# Minibinder designs against a Vibrio nucleotidyl transferase domain

A phenylalanine on a strand of the target offered its aromatic ring to two helices of a 75-residue minibinder. The target was a polymerase nucleotidyl transferase domain-containing protein from Vibrio, possibly a single domain of it. All structures and outcomes described here were computed, and none was measured.

Target sequence: MNMIELREKDLLAITELAQKHLVKGTELWAYGSRVKGTALDTSDLDLVMFTPEGEVNDLPEFLSALQHSNIPIFVQIFDWNYLPQAFKDNFQLKNERLLVV

Starting binder: SAARELYLFELARKVARFIERGDDNAEEYKEILKEIKKLSPAEKKQARKYIVLILKQSASYNPEALEFVKKLLSQ

Predicted complex (target, then binder):
Amino acid sequence: MNMIELREKDLLAITELAQKHLVKGTELWAYGSRVKGTALDTSDLDLVMFTPEGEVNDLPEFLSALQHSNIPIFVQIFDWNYLPQAFKDNFQLKNERLLVV
Amino acid sequence: SAARELYLFELARKVARFIERGDDNAEEYKEILKEIKKLSPAEKKQARKYIVLILKQSASYNPEALEFVKKLLSQ
Repeated sequence: MNMIELREKDLLAITELAQKHLVKGTELWAYGSRVKGTALDTSDLDLVMFTPEGEVNDLPEFLSALQHSNIPIFVQIFDWNYLPQAFKDNFQLKNERLLVV
Repeated sequence: SAARELYLFELARKVARFIERGDDNAEEYKEILKEIKKLSPAEKKQARKYIVLILKQSASYNPEALEFVKKLLSQ
């Protein structure tokens, strides 16, 4: 059961692009309004990316693919490894896994 | 403080989102400016670092974006 407020069509489109562009085993986790129950249909989808140890992802390439797709919402993604500790602590209070590549 | 650092990163996210969308929304720009003007010089320096960090992870890391950030944080 997915506890993330997101249209199924958008989830499928994001999953397809993630499978095409991201290294197998990469995880995308949601935070923000769509996991807090406060999202509007137009709300951003806020994600953190976890890349498997020893692997490298091209996040700018994936974000560009999302931006050039027919997905109608803005998807913002941060690499976990470059986030400040205060953000990491706050993130861990409320989050849900969106997908695994 | 941890609360202050989170606020600065959230503000940086808002600025980066504005740049990435290519948005010319004057009301959003005014709100960002209002928040920037409340920052101390040290906080502006930290916010700039966070904005650049975010842009480097995105498709929007380019000279035009960096100049916008420089001008914004000079307010």

That phenylalanine was F78. On binder helix 1, E5, L6 and F9 lay against a target patch formed by L83, P84, A86, F87 and N90. The binder's R13 and R17 made salt bridges with target D46 and D44, respectively. From helix 3, Y50, L53, I54 and Q57 reached the target's P84, Y82, F78 and D79.

Each design was made from the current lead, the best design up to that point, and compared with it. Replacements always refer to binder positions.

## E5M

Scoring E5M suggested much poorer binding to the target. E5, on helix 1, had rested against target A86, whereas the methionine variant could not be placed on the target with confidence. Methionine is similarly long but uncharged, so the site may prefer a polar group. The starting design remained the lead.

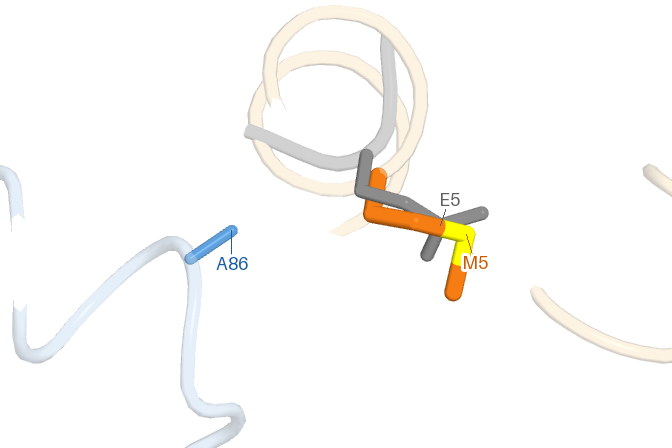
E5M is shown beside target A86, with the old side chain in gray, the new one in orange and target residues in blue. Each close-up shows one of several predicted models, with close polar atoms joined by dashes; only those that persist from model to model count as bonds in the text.

## S40T, Y50F and L73F

Predicted engagement of the target by the S40T, Y50F, L73F variant intensified, and it became the current lead. On helix 3, F50 lay against target P84 as tyrosine had, so that contact did not need the hydroxyl. Loop position 40 and helix 4 position 73 had no steady target contact before or after.

Elsewhere, binder E5 gained contact with target P84 and a hydrogen bond to the A86 backbone, while binder F9 reached target F78. Helix 1 may have seated better, but no single replacement could be credited.

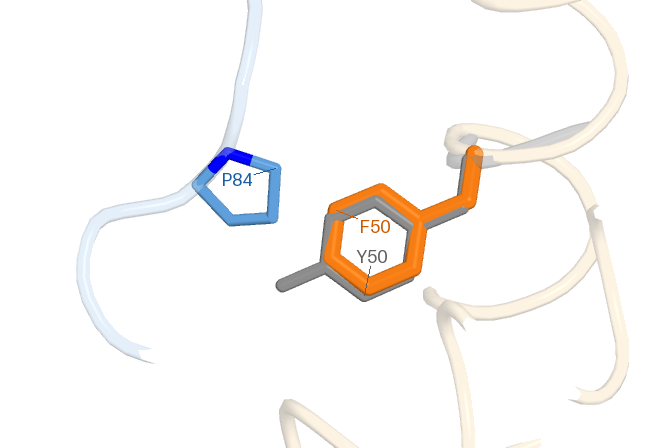
Y50F is shown with target P84.

## F9L and R17K

The combined F9L and R17K change was predicted to hurt binding badly, and it was dropped. No reliable complex emerged. Binder F9 had nestled among target F78, L83, P84 and F87, and R17 had paired with target D44 while leaning on F74. Leucine offers less surface than an aromatic ring, and lysine lacks arginine's flat guanidinium group. Either helix 1 replacement could have been responsible.

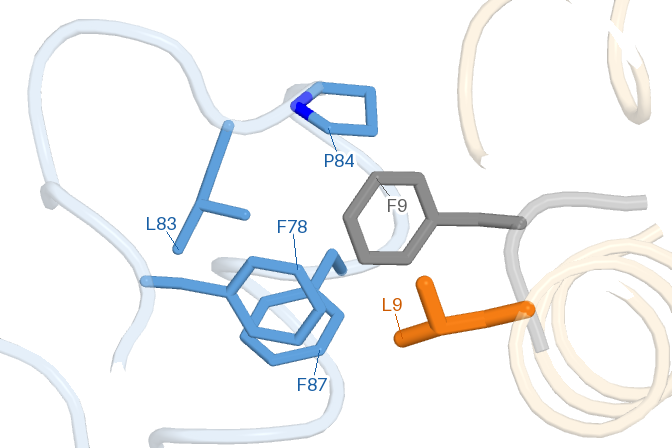
F9L is shown with target F78, L83, P84 and F87.

## Q57V

The binder was altered by Q57V, which greatly loosened its modelled grip. On helix 3, Q57 had hydrogen-bonded to the backbone of target D79 and touched Y82. Valine kept only the Y82 contact, and binder E5 also lost its bond to the target A86 backbone.

New contacts from binder R13, R17 and R21 did not compensate. The glutamine's reach and amide group probably mattered, and the lead kept Q57.

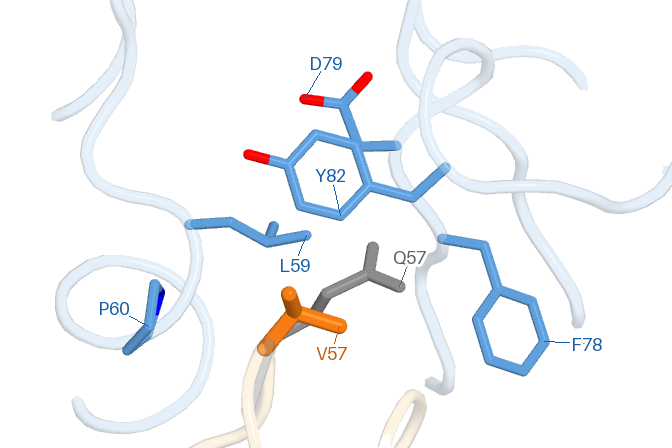
Q57V is shown with target L59, P60, F78, D79 and Y82.

## E28V and L53A

Scoring E28V with L53A suggested better binding, and both were carried forward. Shortening L53 on helix 3 removed its contact with target Y82. Position 28, on helix 2, had no steady target contact in either form. The contacts did not explain the gain, although they showed that a design could improve without this leucine.

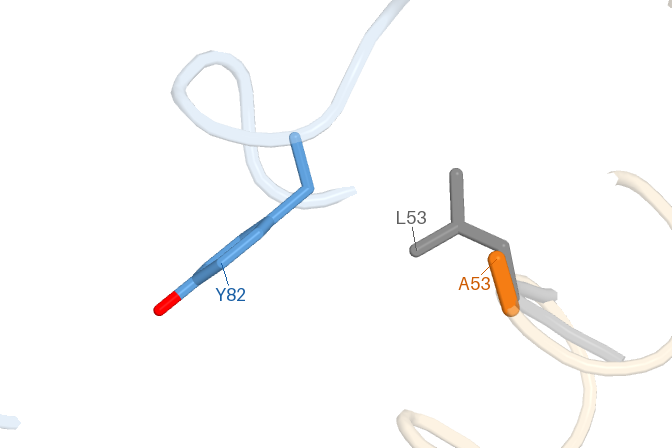
L53A is shown with target Y82.

## A53L and L66I

Predicted engagement by the A53L, L66I variant waned sharply, so the lead was unchanged. The restored leucine touched target Y82 again, while helix 4 position 66 stayed clear of the interface. Together with the previous design, this hinted that a small residue suited position 53. However, the β-branched isoleucine could also have disturbed the binder's own packing.

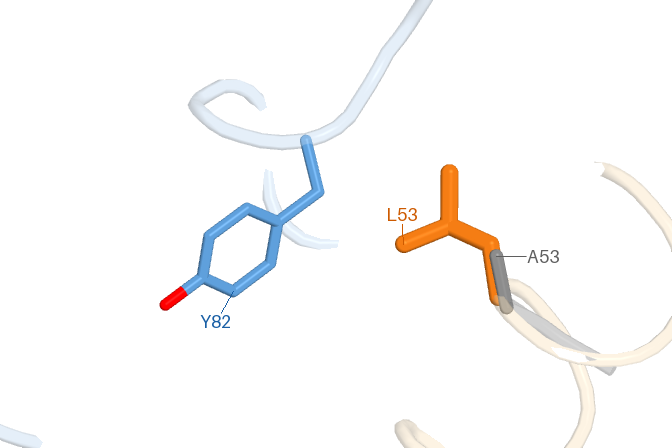
A53L is shown with target Y82.

## Y7R, R13K and I54V

The Y7R, R13K and I54V change was about neutral for predicted binding and was not adopted. On helix 1, R13 had formed a salt bridge with target D46 and a hydrogen bond to Q76. Lysine lost the salt bridge but bonded to target Y31 and made a backbone hydrogen bond with Q76.

Both K13 and V54, on helix 3, kept contact with target F78. Position 7 on helix 1 had no steady contact, and binder E20 gained a hydrogen bond to target Q67. The level result could have concealed opposing effects.

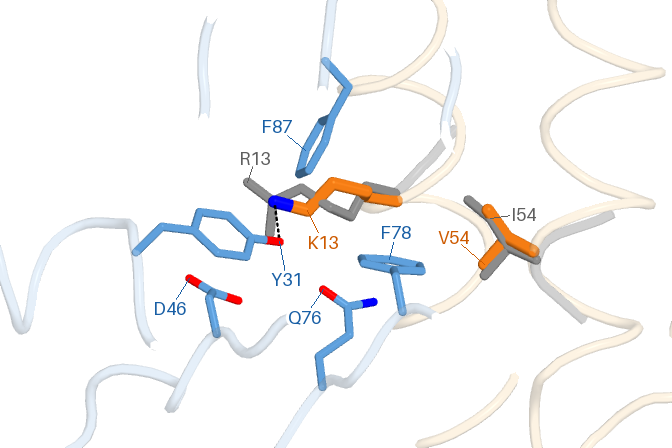
R13K and I54V are shown with target Y31, D46, Q76, F78 and F87.

## E5L

With E5L, the binder's modelled grip loosened greatly, and the lead stood. E5 had touched target P84 and A86 and bonded to the A86 backbone. A leucine side chain cannot form hydrogen bonds, and no dependable binding arrangement was found. As with methionine, the likely problem was an apolar group where a carboxylate had fitted.

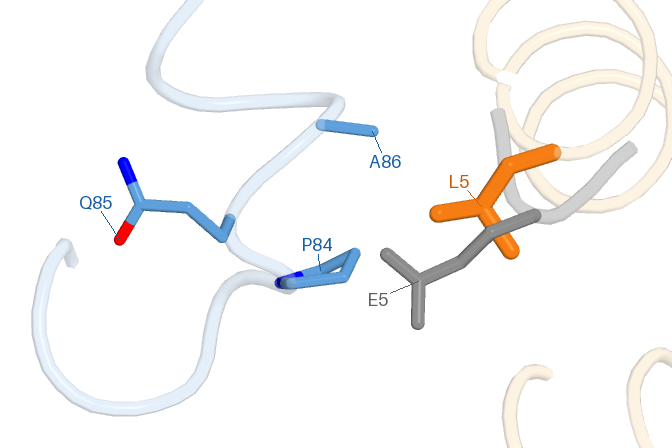
E5L is shown with target P84, Q85 and A86.

## E20K and Q57L

Scoring E20K with Q57L suggested far poorer binding, and neither was kept. In the lead, E20 on helix 1 lay against target F74 and Q57 against target Y82. The variant's position on the target was uncertain. Losing the amide at 57 echoed Q57V, but the charge reversal at 20 may also have contributed.

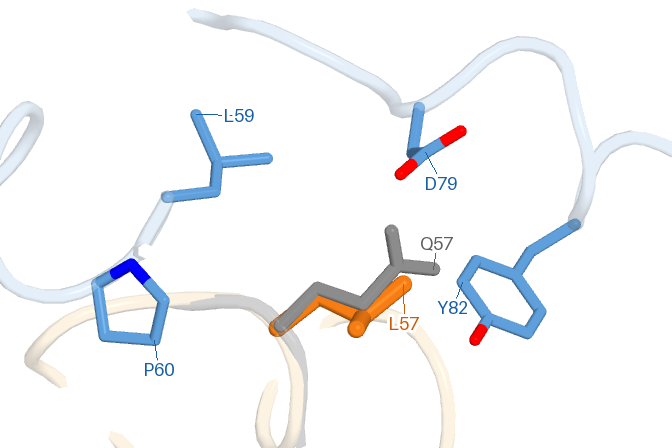
Q57L is shown with target L59, P60, D79 and Y82.

## E5L, R13K and S74A

Computed engagement by the E5L, R13K, S74A variant fell steeply, and it was discarded. There was no trustworthy complex to inspect. The design altered both the glutamate bonded to target A86 and the arginine paired with target D46, while binder S74 on helix 4 had made no steady contact. E5L alone had already caused a large drop, so little could be learned about its companions.

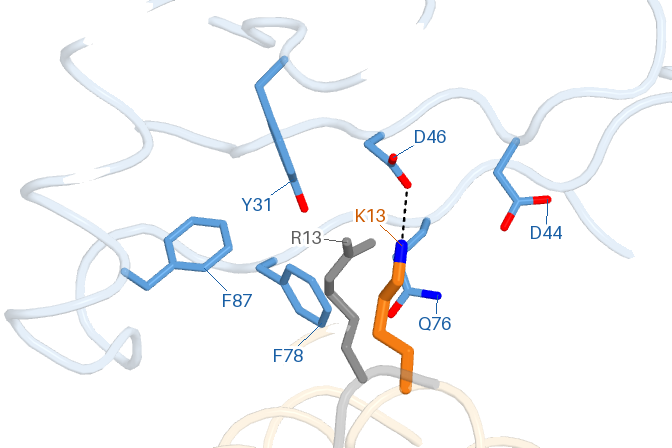
R13K is shown with target Y31, D44, D46, Q76, F78 and F87.

## Y7R and I54V

The Y7R and I54V change was predicted to help binding, giving a new lead. The smaller V54 still touched target F78, and R7 made no steady contact. Binder R13 gained contacts with target Y31 and F87 and a backbone hydrogen bond with Q76.

The two replacements could not be separated. However, the same pair had been neutral when accompanied by R13K, which pointed to arginine as the better residue at 13, plausibly through its salt bridge with target D46.

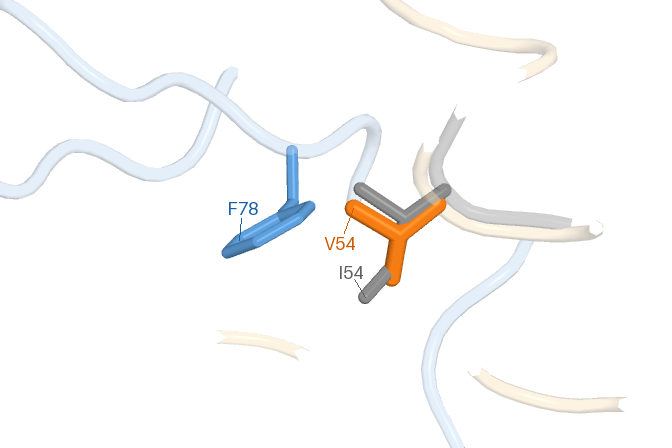
I54V is shown with target F78.

## A2F and Q57H

Altering the binder by A2F and Q57H loosened its predicted grip severely, so the lead was retained. A2, near the start of helix 1, had only grazed target A86, and Q57 had bonded to the target D79 backbone. The variant had no well-defined placement. Histidine can form hydrogen bonds, but perhaps not with glutamine's geometry, and the bulky phenylalanine may have crowded target A86.

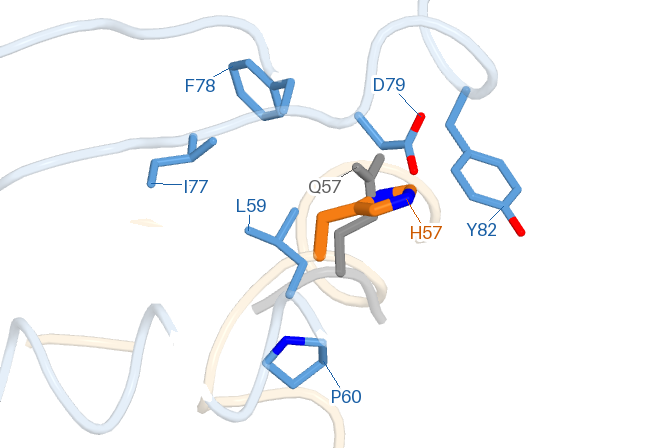
Q57H is shown with target L59, P60, I77, F78, D79 and Y82.

## Q57Y and S58Y

Scoring Q57Y with S58Y suggested much weaker binding, and the pair was rejected. Y57 lay against target L59 and Y82 but lacked the bond to D79. Next to it on helix 3, S58 had just brushed target P60 and L63, whereas Y58 rested on L63 and bonded to Q76.

Binder R13 lost its backbone hydrogen bond with target Q76 and its F87 contact, and binder A59 left target S64. The large rings may have gained contacts at the expense of more useful ones.

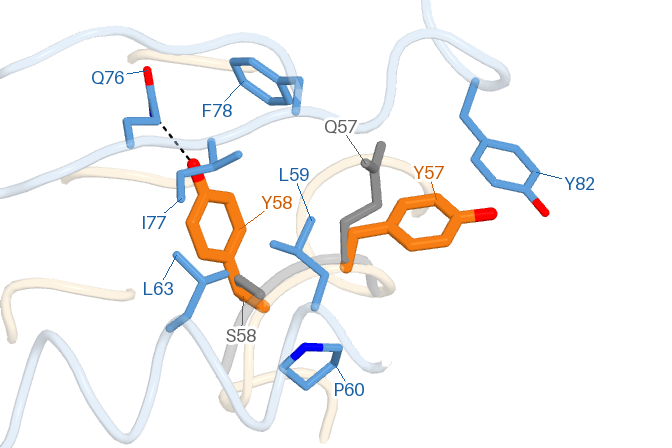
Q57Y and S58Y are shown with target L59, P60, L63, Q76, I77, F78 and Y82.

## R21T, K56Y and A59R

Modelled engagement by the R21T, K56Y, A59R variant waned markedly, leaving the lead in place. R21 on helix 1 had paired with target D44 and touched F74. K56 on helix 3 had skimmed target P60, and A59 in the following loop had met target S64. Lost charge pairing or added bulk could have been the cause, but no credible complex was available to distinguish them.

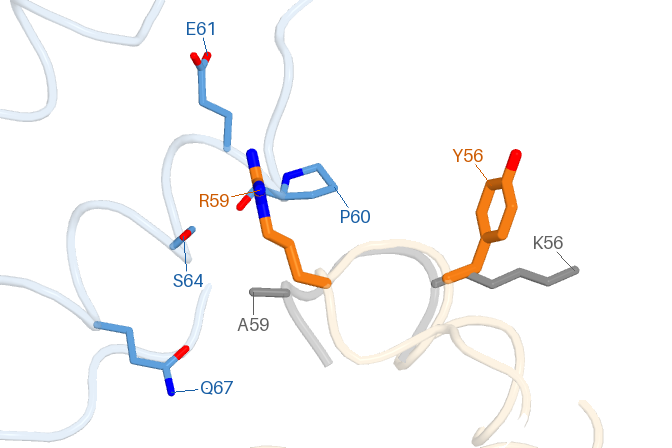
A59R and K56Y are shown with target P60, E61, S64 and Q67.

## S58H

The S58H change helped predicted binding and became the current lead. Where serine had scarcely reached the target, histidine packed against target L63 and F78 and hydrogen-bonded to the I77 backbone. Its compact polar ring appeared well suited to a strand backbone flanked by hydrophobic side chains.

Binder R13 added packing on target Q76, Q57 reached target L59, and A59 shifted from target S64 to P60. The design improved even though binder R21 lost its salt bridge with target D44.

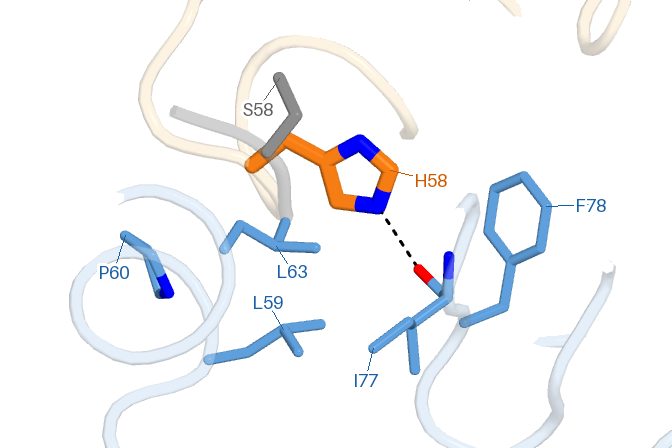
S58H is shown with target L59, P60, L63, I77 and F78.

## E10L and R21V

The binder was altered by E10L and R21V on helix 1. Its computed grip loosened, and neither replacement was kept. L10 packed on target F87, which glutamate had hardly reached, and V21 preserved the contact with target F74.

Binder R13, however, lost its D46 salt bridge, its packing on Y31 and its backbone hydrogen bond with Q76. E10 lay about one helical turn from R13 and may have helped orient it, although neither replacement was tested alone.

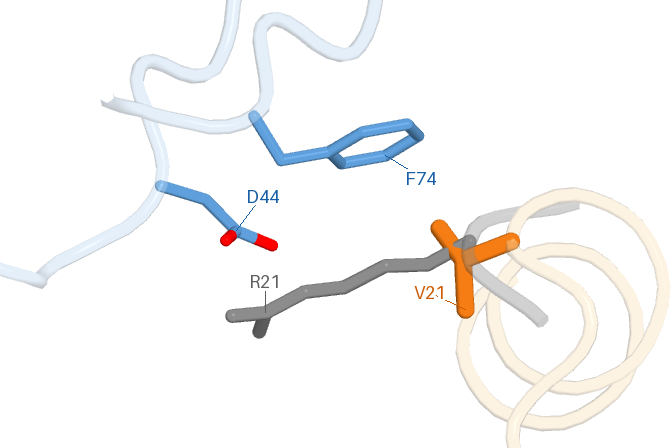
R21V is shown with target D44 and F74.

## Overall best design

The best design was the S58H lead, which carried Y7R, E28V, S40T, Y50F, L53A, I54V, S58H and L73F. Its interface was modelled with confidence, and its predicted binding was far better than that of the starting binder.

Final binder: SAARELRLFELARKVARFIERGDDNAEVYKEILKEIKKLTPAEKKQARKFIVAVLKQHASYNPEALEFVKKLFSQ

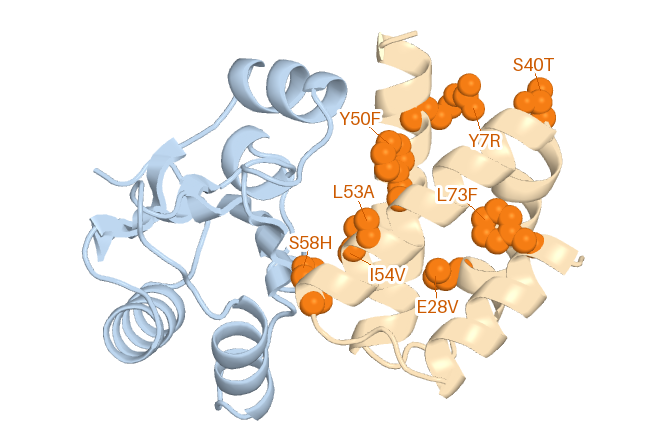
The final complex is shown with the target in pale blue, the binder in pale orange and side chains that differ from the start as orange spheres.

## What this target wanted from a binder

The predictions favored hydrophobic packing around target F78, P84 and F87, bordered by well-placed polar groups. Binder L6, F9, F50 and V54 supplied that packing, with an aromatic ring at 9 and a modest aliphatic side chain at 54. Arginines at 13 and 17 met target D46 and D44, with the clearer evidence for R13.

Hydrogen bonds to the target backbone were a recurring feature: binder E5 to A86, Q57 to D79 and H58 to I77. Single replacements supported glutamate at 5, glutamine at 57 and histidine at 58. Alanine at 53 was favored only in combination with other replacements.

The predictions argued against apolar residues at 5, and every design that replaced Q57 fared much worse. They also disfavored designs that added hydrophobic contact while disturbing the polar contacts of R13.